Nanobody substitutions against the RNA-binding protein KhpA

One aspartate on a helix of KhpA stood out in this site, with three side chains of the starting nanobody's CDR2 gathered around it. Nearby lay a hydrophobic patch, bordered by a strand and several charged residues. Nothing was assayed; every structure and every effect on binding was a model's prediction.

Target sequence: MTDYVDLTHFIAERIVSNKEAIEVQSQPRGRSTIVRLHVADEDMGKIIGKNGRNVEAIRAVVRAAGLRHHERVQVELKDRA

Starting nanobody: QWQLVESGGGLVQAGGSLRLSCTASGFTVSLHHTGWYRQTAGNEREWVAFISKRGVISYADSVKGRFTISRDNAKNTVYLQMNSLKPEDTAVYYCAAIDLSGPGERNLRIYWGQGTPVTVSS

Computed backbone of the complex, before any changes:
């Protein structure tokens, strides 16, 4: 089964310096699945990337994986709780 | 409305220094990730430095050791001290603030200032 958490984590660990601080969780929100991505503060610039392109690339890949399985999957970049 | 105003750019010789300022209105800088991007002609904006809402500082490899970001919360202002400037640092420098409060695909908004040009002559 497509594991959107593992997919998001896989992409993020290729972008950030502190791979061990990556946390990814998912939860339903209405008819969608929200995947929340947390990274260390020192990696916020990297994970956003040039004009947000890295975050948008993560969203695009995960959304496409969701659409193949008829699921709406959205990635949110979040501060640590 | 969130606004960011940069100042401090100019013409400087290689090896020189400049200090950029970015004053925010409509929000409190210490509650958000803020920082600096820069843009050369024909290219997209690239990240330079961030200071997180918790005060954690990070730099792009190309500026590490030469640039220092800081924040003055009383003045609602973020600074970029640029030392040992090189011609490749020539760019328009933009202050940025990150809003992560949105849902789904609108989760991330980047607020930009107008930019302040920096020219480093060799």

Residues were numbered sequentially along each chain, without an antibody scheme.

Variant 1. Put simply, F50R with S58R, both in CDR2, made the binder stick less tightly in the prediction. Binder Phe50 had rested on target Met44 and Gly45, and binder Ser58 on target Glu42. The variant could not be placed reliably, so its contacts were unknown. Arginine probably suited the nonpolar surface under the ring poorly, though neither substitution was tested alone. The starting design remained the incumbent.

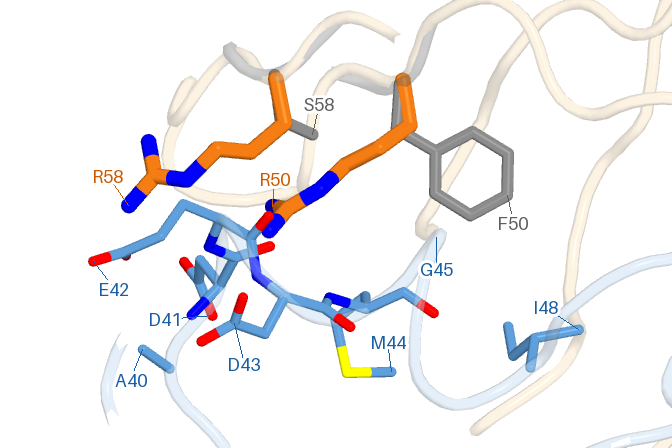
F50R and S58R laid onto the earlier design's pose near target Glu42, Met44 and Gly45, with old side chains gray, new ones orange and target residues blue. Dashes in these pictures mark polar contacts in a single prediction; the text counts only contacts that most of the models share.

Variant 2. Owing to S52H and V56R in CDR2, the modelled complex weakened. Binder His52 kept the serine's hydrogen bond to target Asp41 and also reached target Met44. Binder Arg56 stayed against Asp41, as the valine had, and added a salt bridge to target Glu42. These added contacts did not explain the decline, and the pair was dropped.

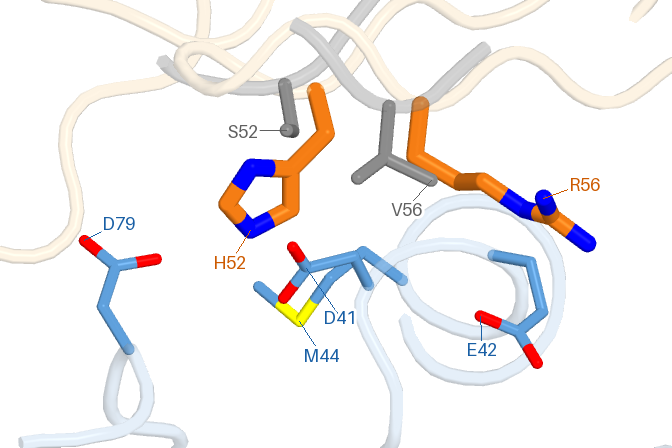
S52H and V56R beside target Asp41, Glu42 and Met44.

Variant 3. K53Y in CDR2 was evaluated for its predicted effect on binding, and the call was favorable. The lysine had formed a salt bridge with target Asp79; the tyrosine hydrogen-bonded to that residue's backbone and lay against both it and target Arg80. Binder Leu31 also gained a backbone hydrogen bond to Arg80, and binder Leu100 reached Asp79. A neutral ring may have suited these adjacent opposite charges better than lysine did. This variant became the incumbent.

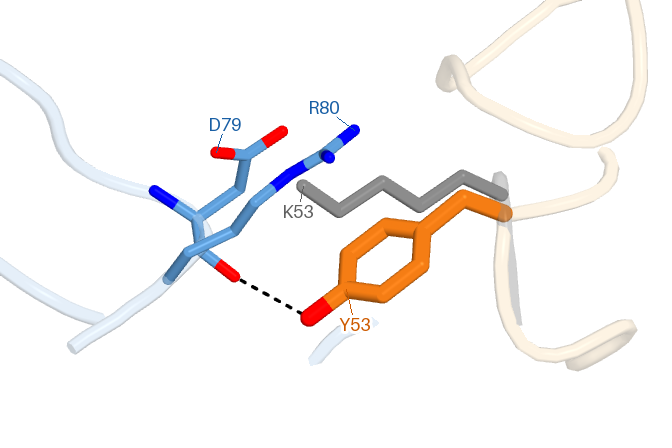
K53Y with target Asp79 and Arg80.

Variant 4. Incorporating I57T in CDR2 and P103R in CDR3 boosted predicted affinity. Binder position 57 made no lasting target contact before or after. Binder Pro103 had only grazed target Arg29 and Glu76, whereas the arginine packed against Arg29 despite their shared charge. Binder His33 lost its hydrogen bond to target Asp79. Arginines can stack, but the contacts gave no clear reason for the gain. Both substitutions were carried forward.

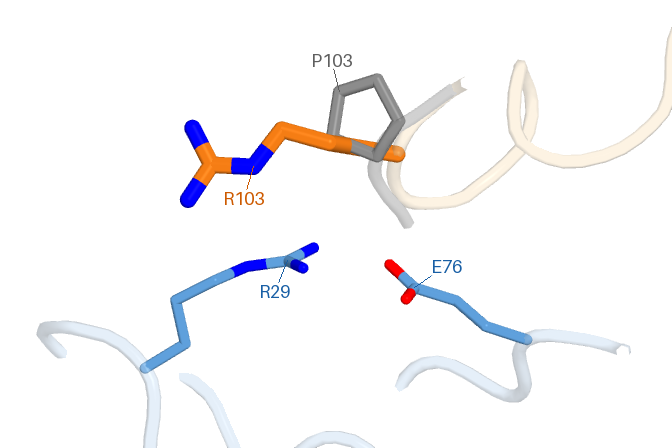
P103R near target Arg29 and Glu76.

Variant 5. In short, I98Q in CDR3 was predicted to make the binder stick far less tightly. The isoleucine had packed against Ile48 on a target helix, and with glutamine no dependable binding geometry emerged. A polar amide probably could not replace that hydrophobic contact. The incumbent stood.

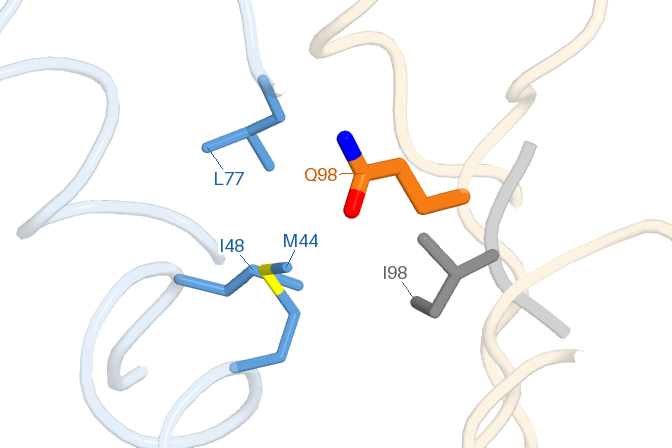
I98Q with target Met44, Ile48 and Leu77.

Variant 6. With Y53H in CDR2 and G104D in CDR3, the computed complex weakened greatly. Binder His53 hydrogen-bonded to target Asp79, where the tyrosine had packed. Binder Asp104 lost the glycine's backbone hydrogen bond to target Glu76 and found no stable partner. Binder Leu100 and Arg103 also left target Leu77 and Arg29, respectively, suggesting that CDR3 had shifted. The pair was discarded without showing which substitution was responsible.

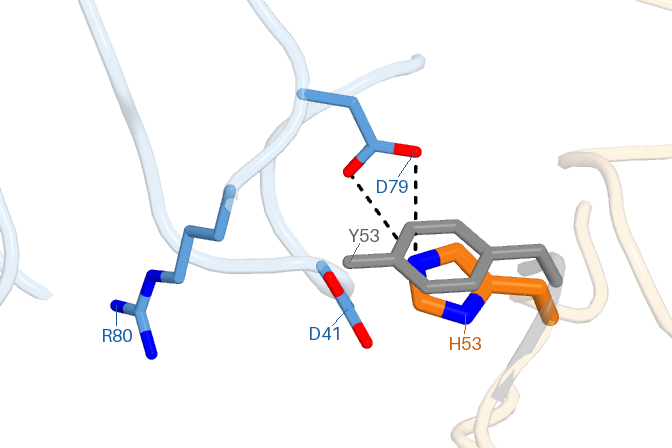
Y53H among target Asp41, Asp79 and Arg80.

Variant 7. G104D was evaluated alone, and the predicted effect on binding was strongly unfavorable. Again the backbone hydrogen bond to target Glu76 disappeared with nothing in its place. This substitution was therefore enough to cause a large loss without Y53H. Aspartate's short, charged side chain may have disturbed the way the loop met the target strand. The incumbent kept its glycine.

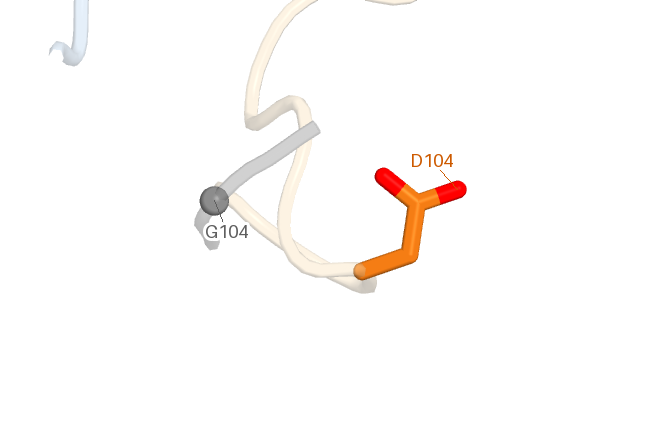
G104D with the old binder laid onto the new pose and no target residue close enough to draw.

Variant 8. Incorporating S52D in CDR2 reduced predicted affinity. The serine's hydrogen bond to target Asp41 gave way to two carboxylates at close range, and binder Tyr53 slipped off target Asp79. Trading a hydrogen-bond donor for a repelling charge was the likely cost, and the serine stayed.

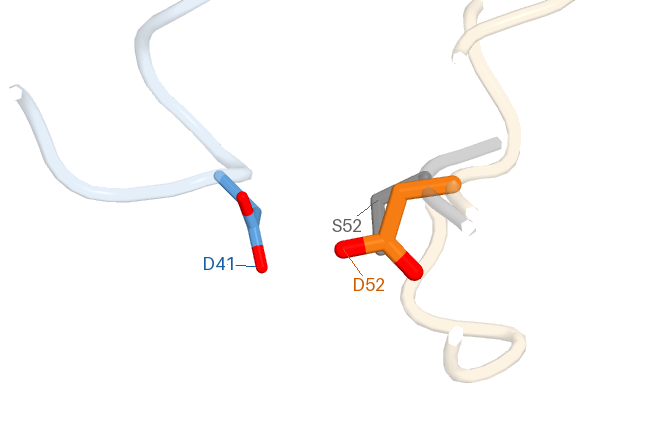
S52D next to target Asp41.

Variant 9. Put simply, R54H in CDR2 with I98M in CDR3 made the modelled binder hold far less tightly. Binder Arg54's salt bridge to target Asp41 became a hydrogen bond and packing from histidine, while binder Met98 still touched target Ile48. New contacts elsewhere, including binder Trp47 on target Lys46, did not compensate. The lost charge, the more flexible methionine or both could have mattered. Neither substitution was kept.

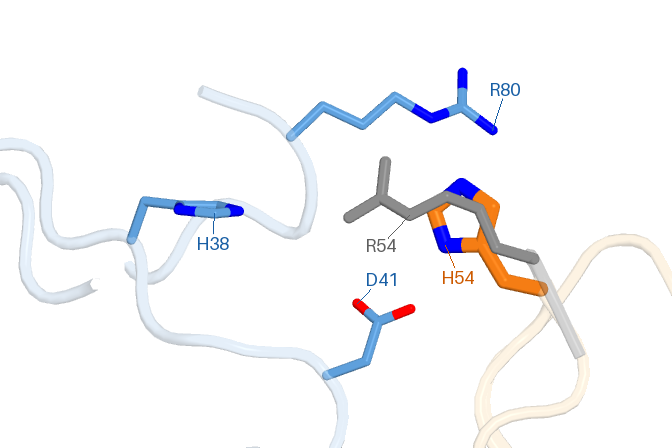
R54H with target His38, Asp41 and Arg80.

Variant 10. Owing to S58M in CDR2, the predicted complex weakened sharply. The serine had sat against target Glu42, but the methionine lay on target Lys46. Binder Glu46, Trp47 and Phe50 lost their respective contacts with target Lys50, Gly45 and Ile48, although binder Ile110 reached target Asn51. The longer side chain seemed to push this face of the nanobody out of position. The incumbent was unchanged.

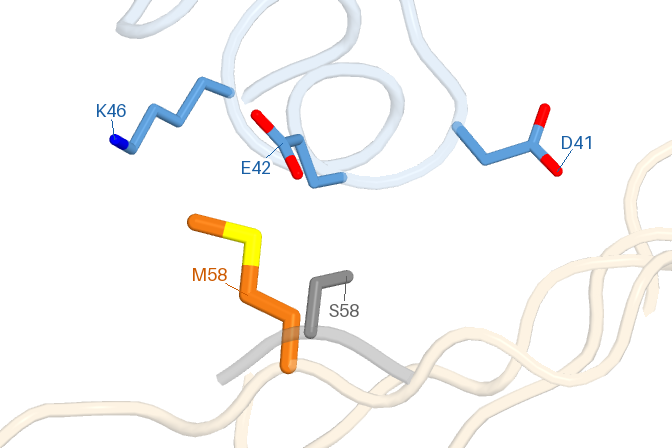
S58M near target Asp41, Glu42 and Lys46.

Variant 11. Y53E and G104E were evaluated together, and the call on predicted binding was neutral. Binder Glu53 replaced the tyrosine's packing on target Asp79 with a nearby like charge. Binder Glu104 kept the backbone hydrogen bond to target Glu76, added one to target Arg59 and packed against target Ile34 and Gln74, while binder Asn107 lost its bond to Arg59. Gains and losses may have cancelled, and negative charge alone seemed an insufficient explanation for G104D. The incumbent was retained.

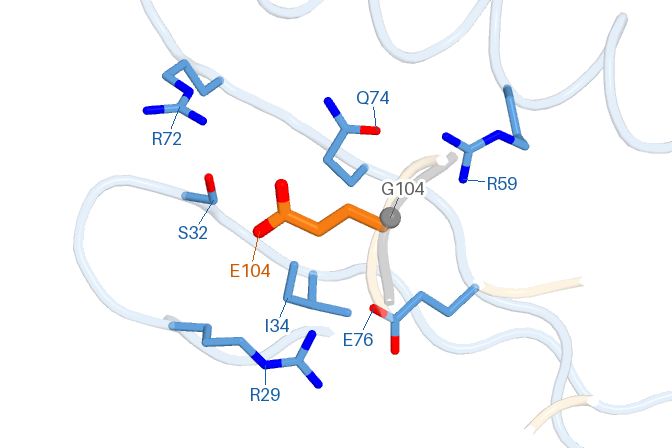
G104E with target Ile34, Arg59, Gln74 and Glu76.

Variant 12. Incorporating F50Y and G104A greatly reduced computed affinity. Binder Tyr50 stayed on target Met44 and Gly45 but lacked the contact with target Ile48 that the incumbent's phenylalanine made. Binder Ala104 preserved the backbone bond to target Glu76 and touched target Gln74. A hydroxyl on a nonpolar patch or a less flexible loop could have been costly; the two were not separated, and both were dropped.

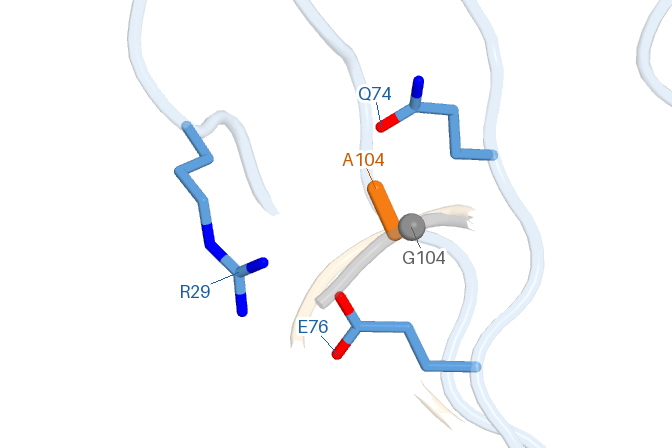
G104A near target Arg29, Gln74 and Glu76.

Variant 13. In plain terms, I98L with L100F, both in CDR3, was predicted to make the binder stick more tightly. Binder Leu98 maintained the packing on target Ile48. Binder Phe100 kept the leucine's contacts with target Leu77, Lys78 and Asp79 and extended to target Met44. Binder Glu105 gained a backbone bond to target Arg59, while binder Phe50 left Ile48 and Tyr53 left Asp79. The ring plausibly helped by spanning helix and strand, though its share was not isolated. This variant became the incumbent.

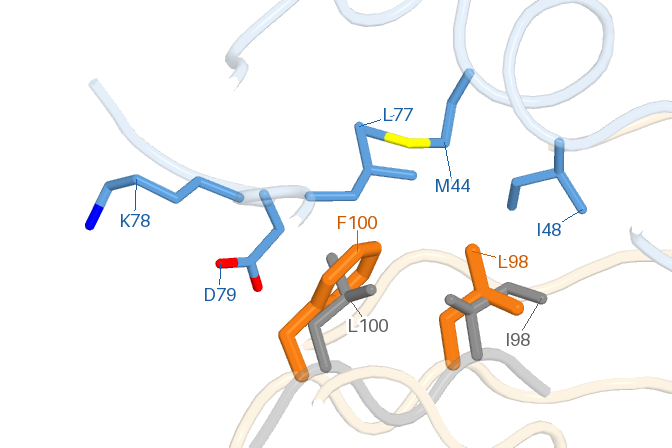
L100F and I98L with target Met44, Ile48, Leu77, Lys78 and Asp79.

Variant 14. Owing to R54Y, the modelled complex weakened. The CDR2 arginine's salt bridge to target Asp41 was lost, and the tyrosine made only glancing contact there. As a lone substitution, it supported the inference that this aspartate favored a positive partner. The arginine stayed.

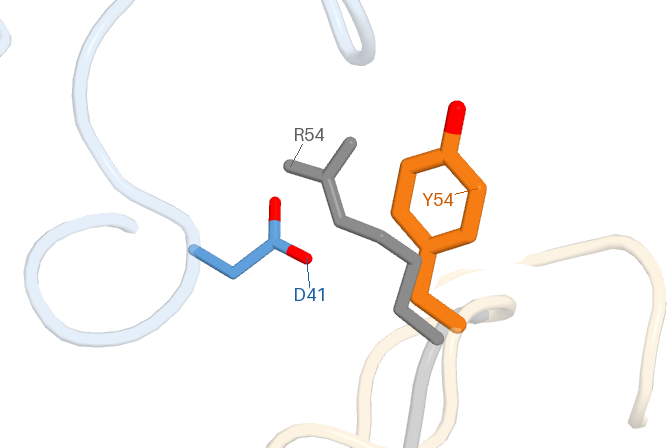
R54Y beside target Asp41.

Variant 15. L98F and R103Y in CDR3 were evaluated as a pair, and the prediction for binding was strongly unfavorable. Binder Phe98 still met target Ile48, but binder Tyr103 only brushed target Arg29, where the arginine had packed. Binder His33 left target Met44, and framework Glu44 and Arg45 both lost hold of target Asn51. A ring at position 98 may have been too bulky, although the change at 103 could also have contributed. The incumbent stood.

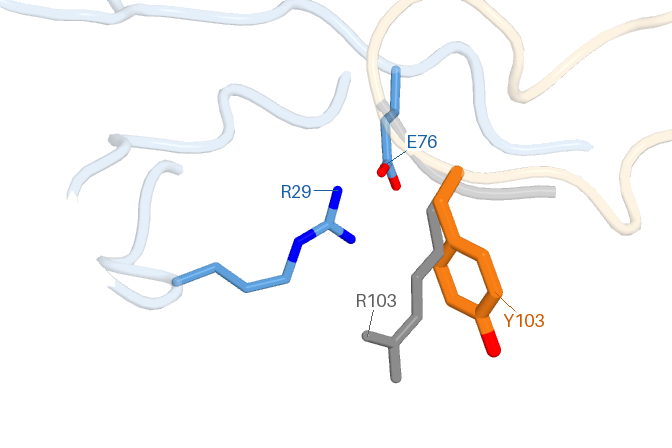
R103Y with target Arg29 and Glu76.

Variant 16. Incorporating L31E in CDR1 left predicted affinity about the same. Leucine and glutamate made the same hydrogen bond to target Arg80 through the binder's backbone, which probably explained why the side chain mattered little. The substitution was not carried forward.

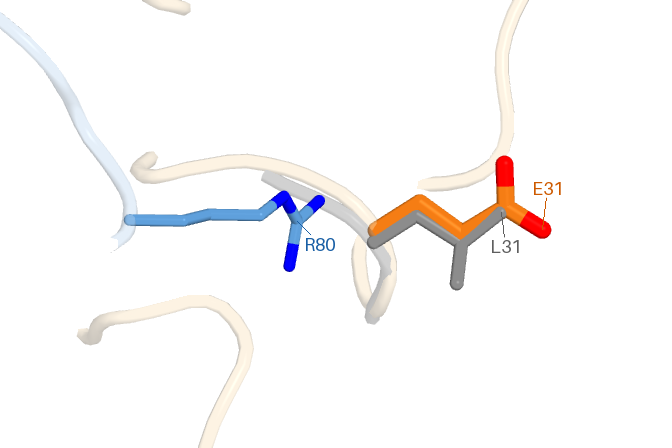
L31E next to target Arg80.

Variant 17. Put simply, Y53R with R103E loosened the binder's predicted grip. Binder Tyr53 had lain against target Arg80; the new arginine bonded to that residue's backbone and formed a salt bridge with target Asp79. Binder Glu103 stayed against target Arg29, removing the like-charge pairing without forming a salt bridge, and binder Leu31 lost its bond to Arg80. The apparently better charge matching did not account for the outcome, and the pair was dropped.

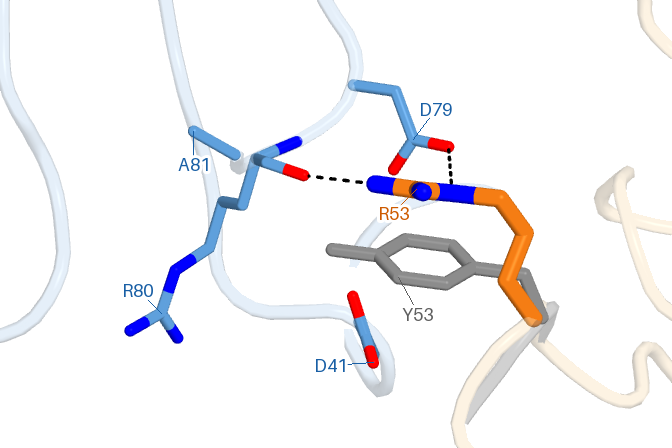
Y53R among target Asp41, Asp79, Arg80 and Ala81.

Variant 18. Owing to F100I in CDR3, the computed complex weakened greatly. The isoleucine still touched target Lys78 and Asp79 but no longer reached target Met44 or Leu77. Binder Tyr53 regained Asp79, while binder Leu31 lost its bond to target Arg80 and binder Glu105 its packing on target Arg63. The smaller, beta-branched side chain probably left the hydrophobic patch poorly covered. The phenylalanine was retained.

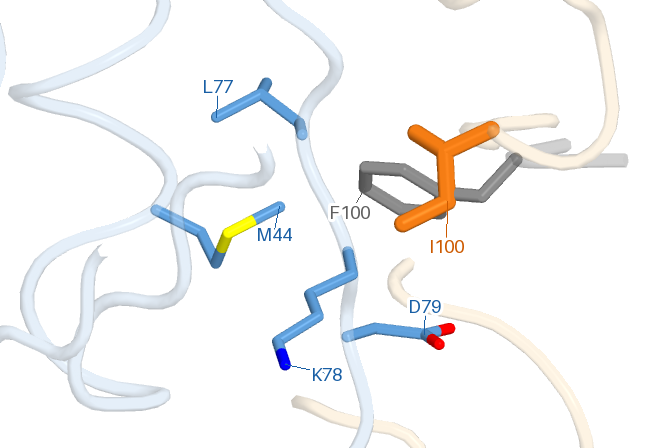
F100I with target Met44, Leu77, Lys78 and Asp79.

The best design overall was variant 13, which carried K53Y, I57T, I98L, L100F and P103R. It was predicted to bind far better than the starting nanobody, and its interface was modelled with confidence.

Final nanobody: QWQLVESGGGLVQAGGSLRLSCTASGFTVSLHHTGWYRQTAGNEREWVAFISYRGVTSYADSVKGRFTISRDNAKNTVYLQMNSLKPEDTAVYYCAALDFSGRGERNLRIYWGQGTPVTVSS

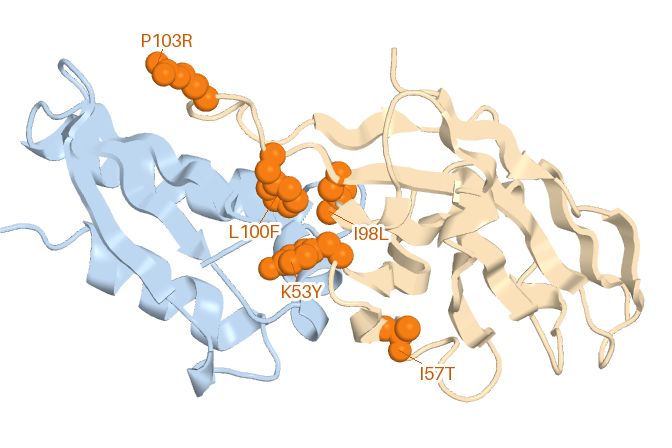
The whole final complex, with the target pale blue, the binder pale orange and the side chains that differ from the start as orange spheres.

Taken together, the predictions favored a binder that covered target Met44, Gly45, Ile48 and Leu77 with closely fitting hydrophobic side chains: phenylalanine at binder positions 50 and 100, leucine or isoleucine at 98, and the unvaried Leu108. Around target Asp41, they favored a small hydrogen-bond donor at binder position 52 and arginine at 54, with a small residue at 58 beside target Glu42. At binder position 53, tyrosine against target Asp79 or Arg80 was preferred to lysine's salt bridge.

Along the target strand, the favored design used binder Gly104 and Asn107 to hydrogen-bond to target Glu76 and Leu77. Binder Glu44 and Glu105 formed salt bridges with target Arg53 and Arg63, although neither glutamate was varied. Binder Thr57 and Arg103 earned only joint credit, and position 31 tolerated a very different side chain.

The predictions argued against glutamine at binder position 98, isoleucine at 100, methionine at 58, aspartate at 52 or 104, and loss of the positive charge at 54. Extra salt bridges were no guarantee of improvement; the modelled target favored a well-fitted hydrophobic center with its polar contacts at Asp41 and Glu76 preserved.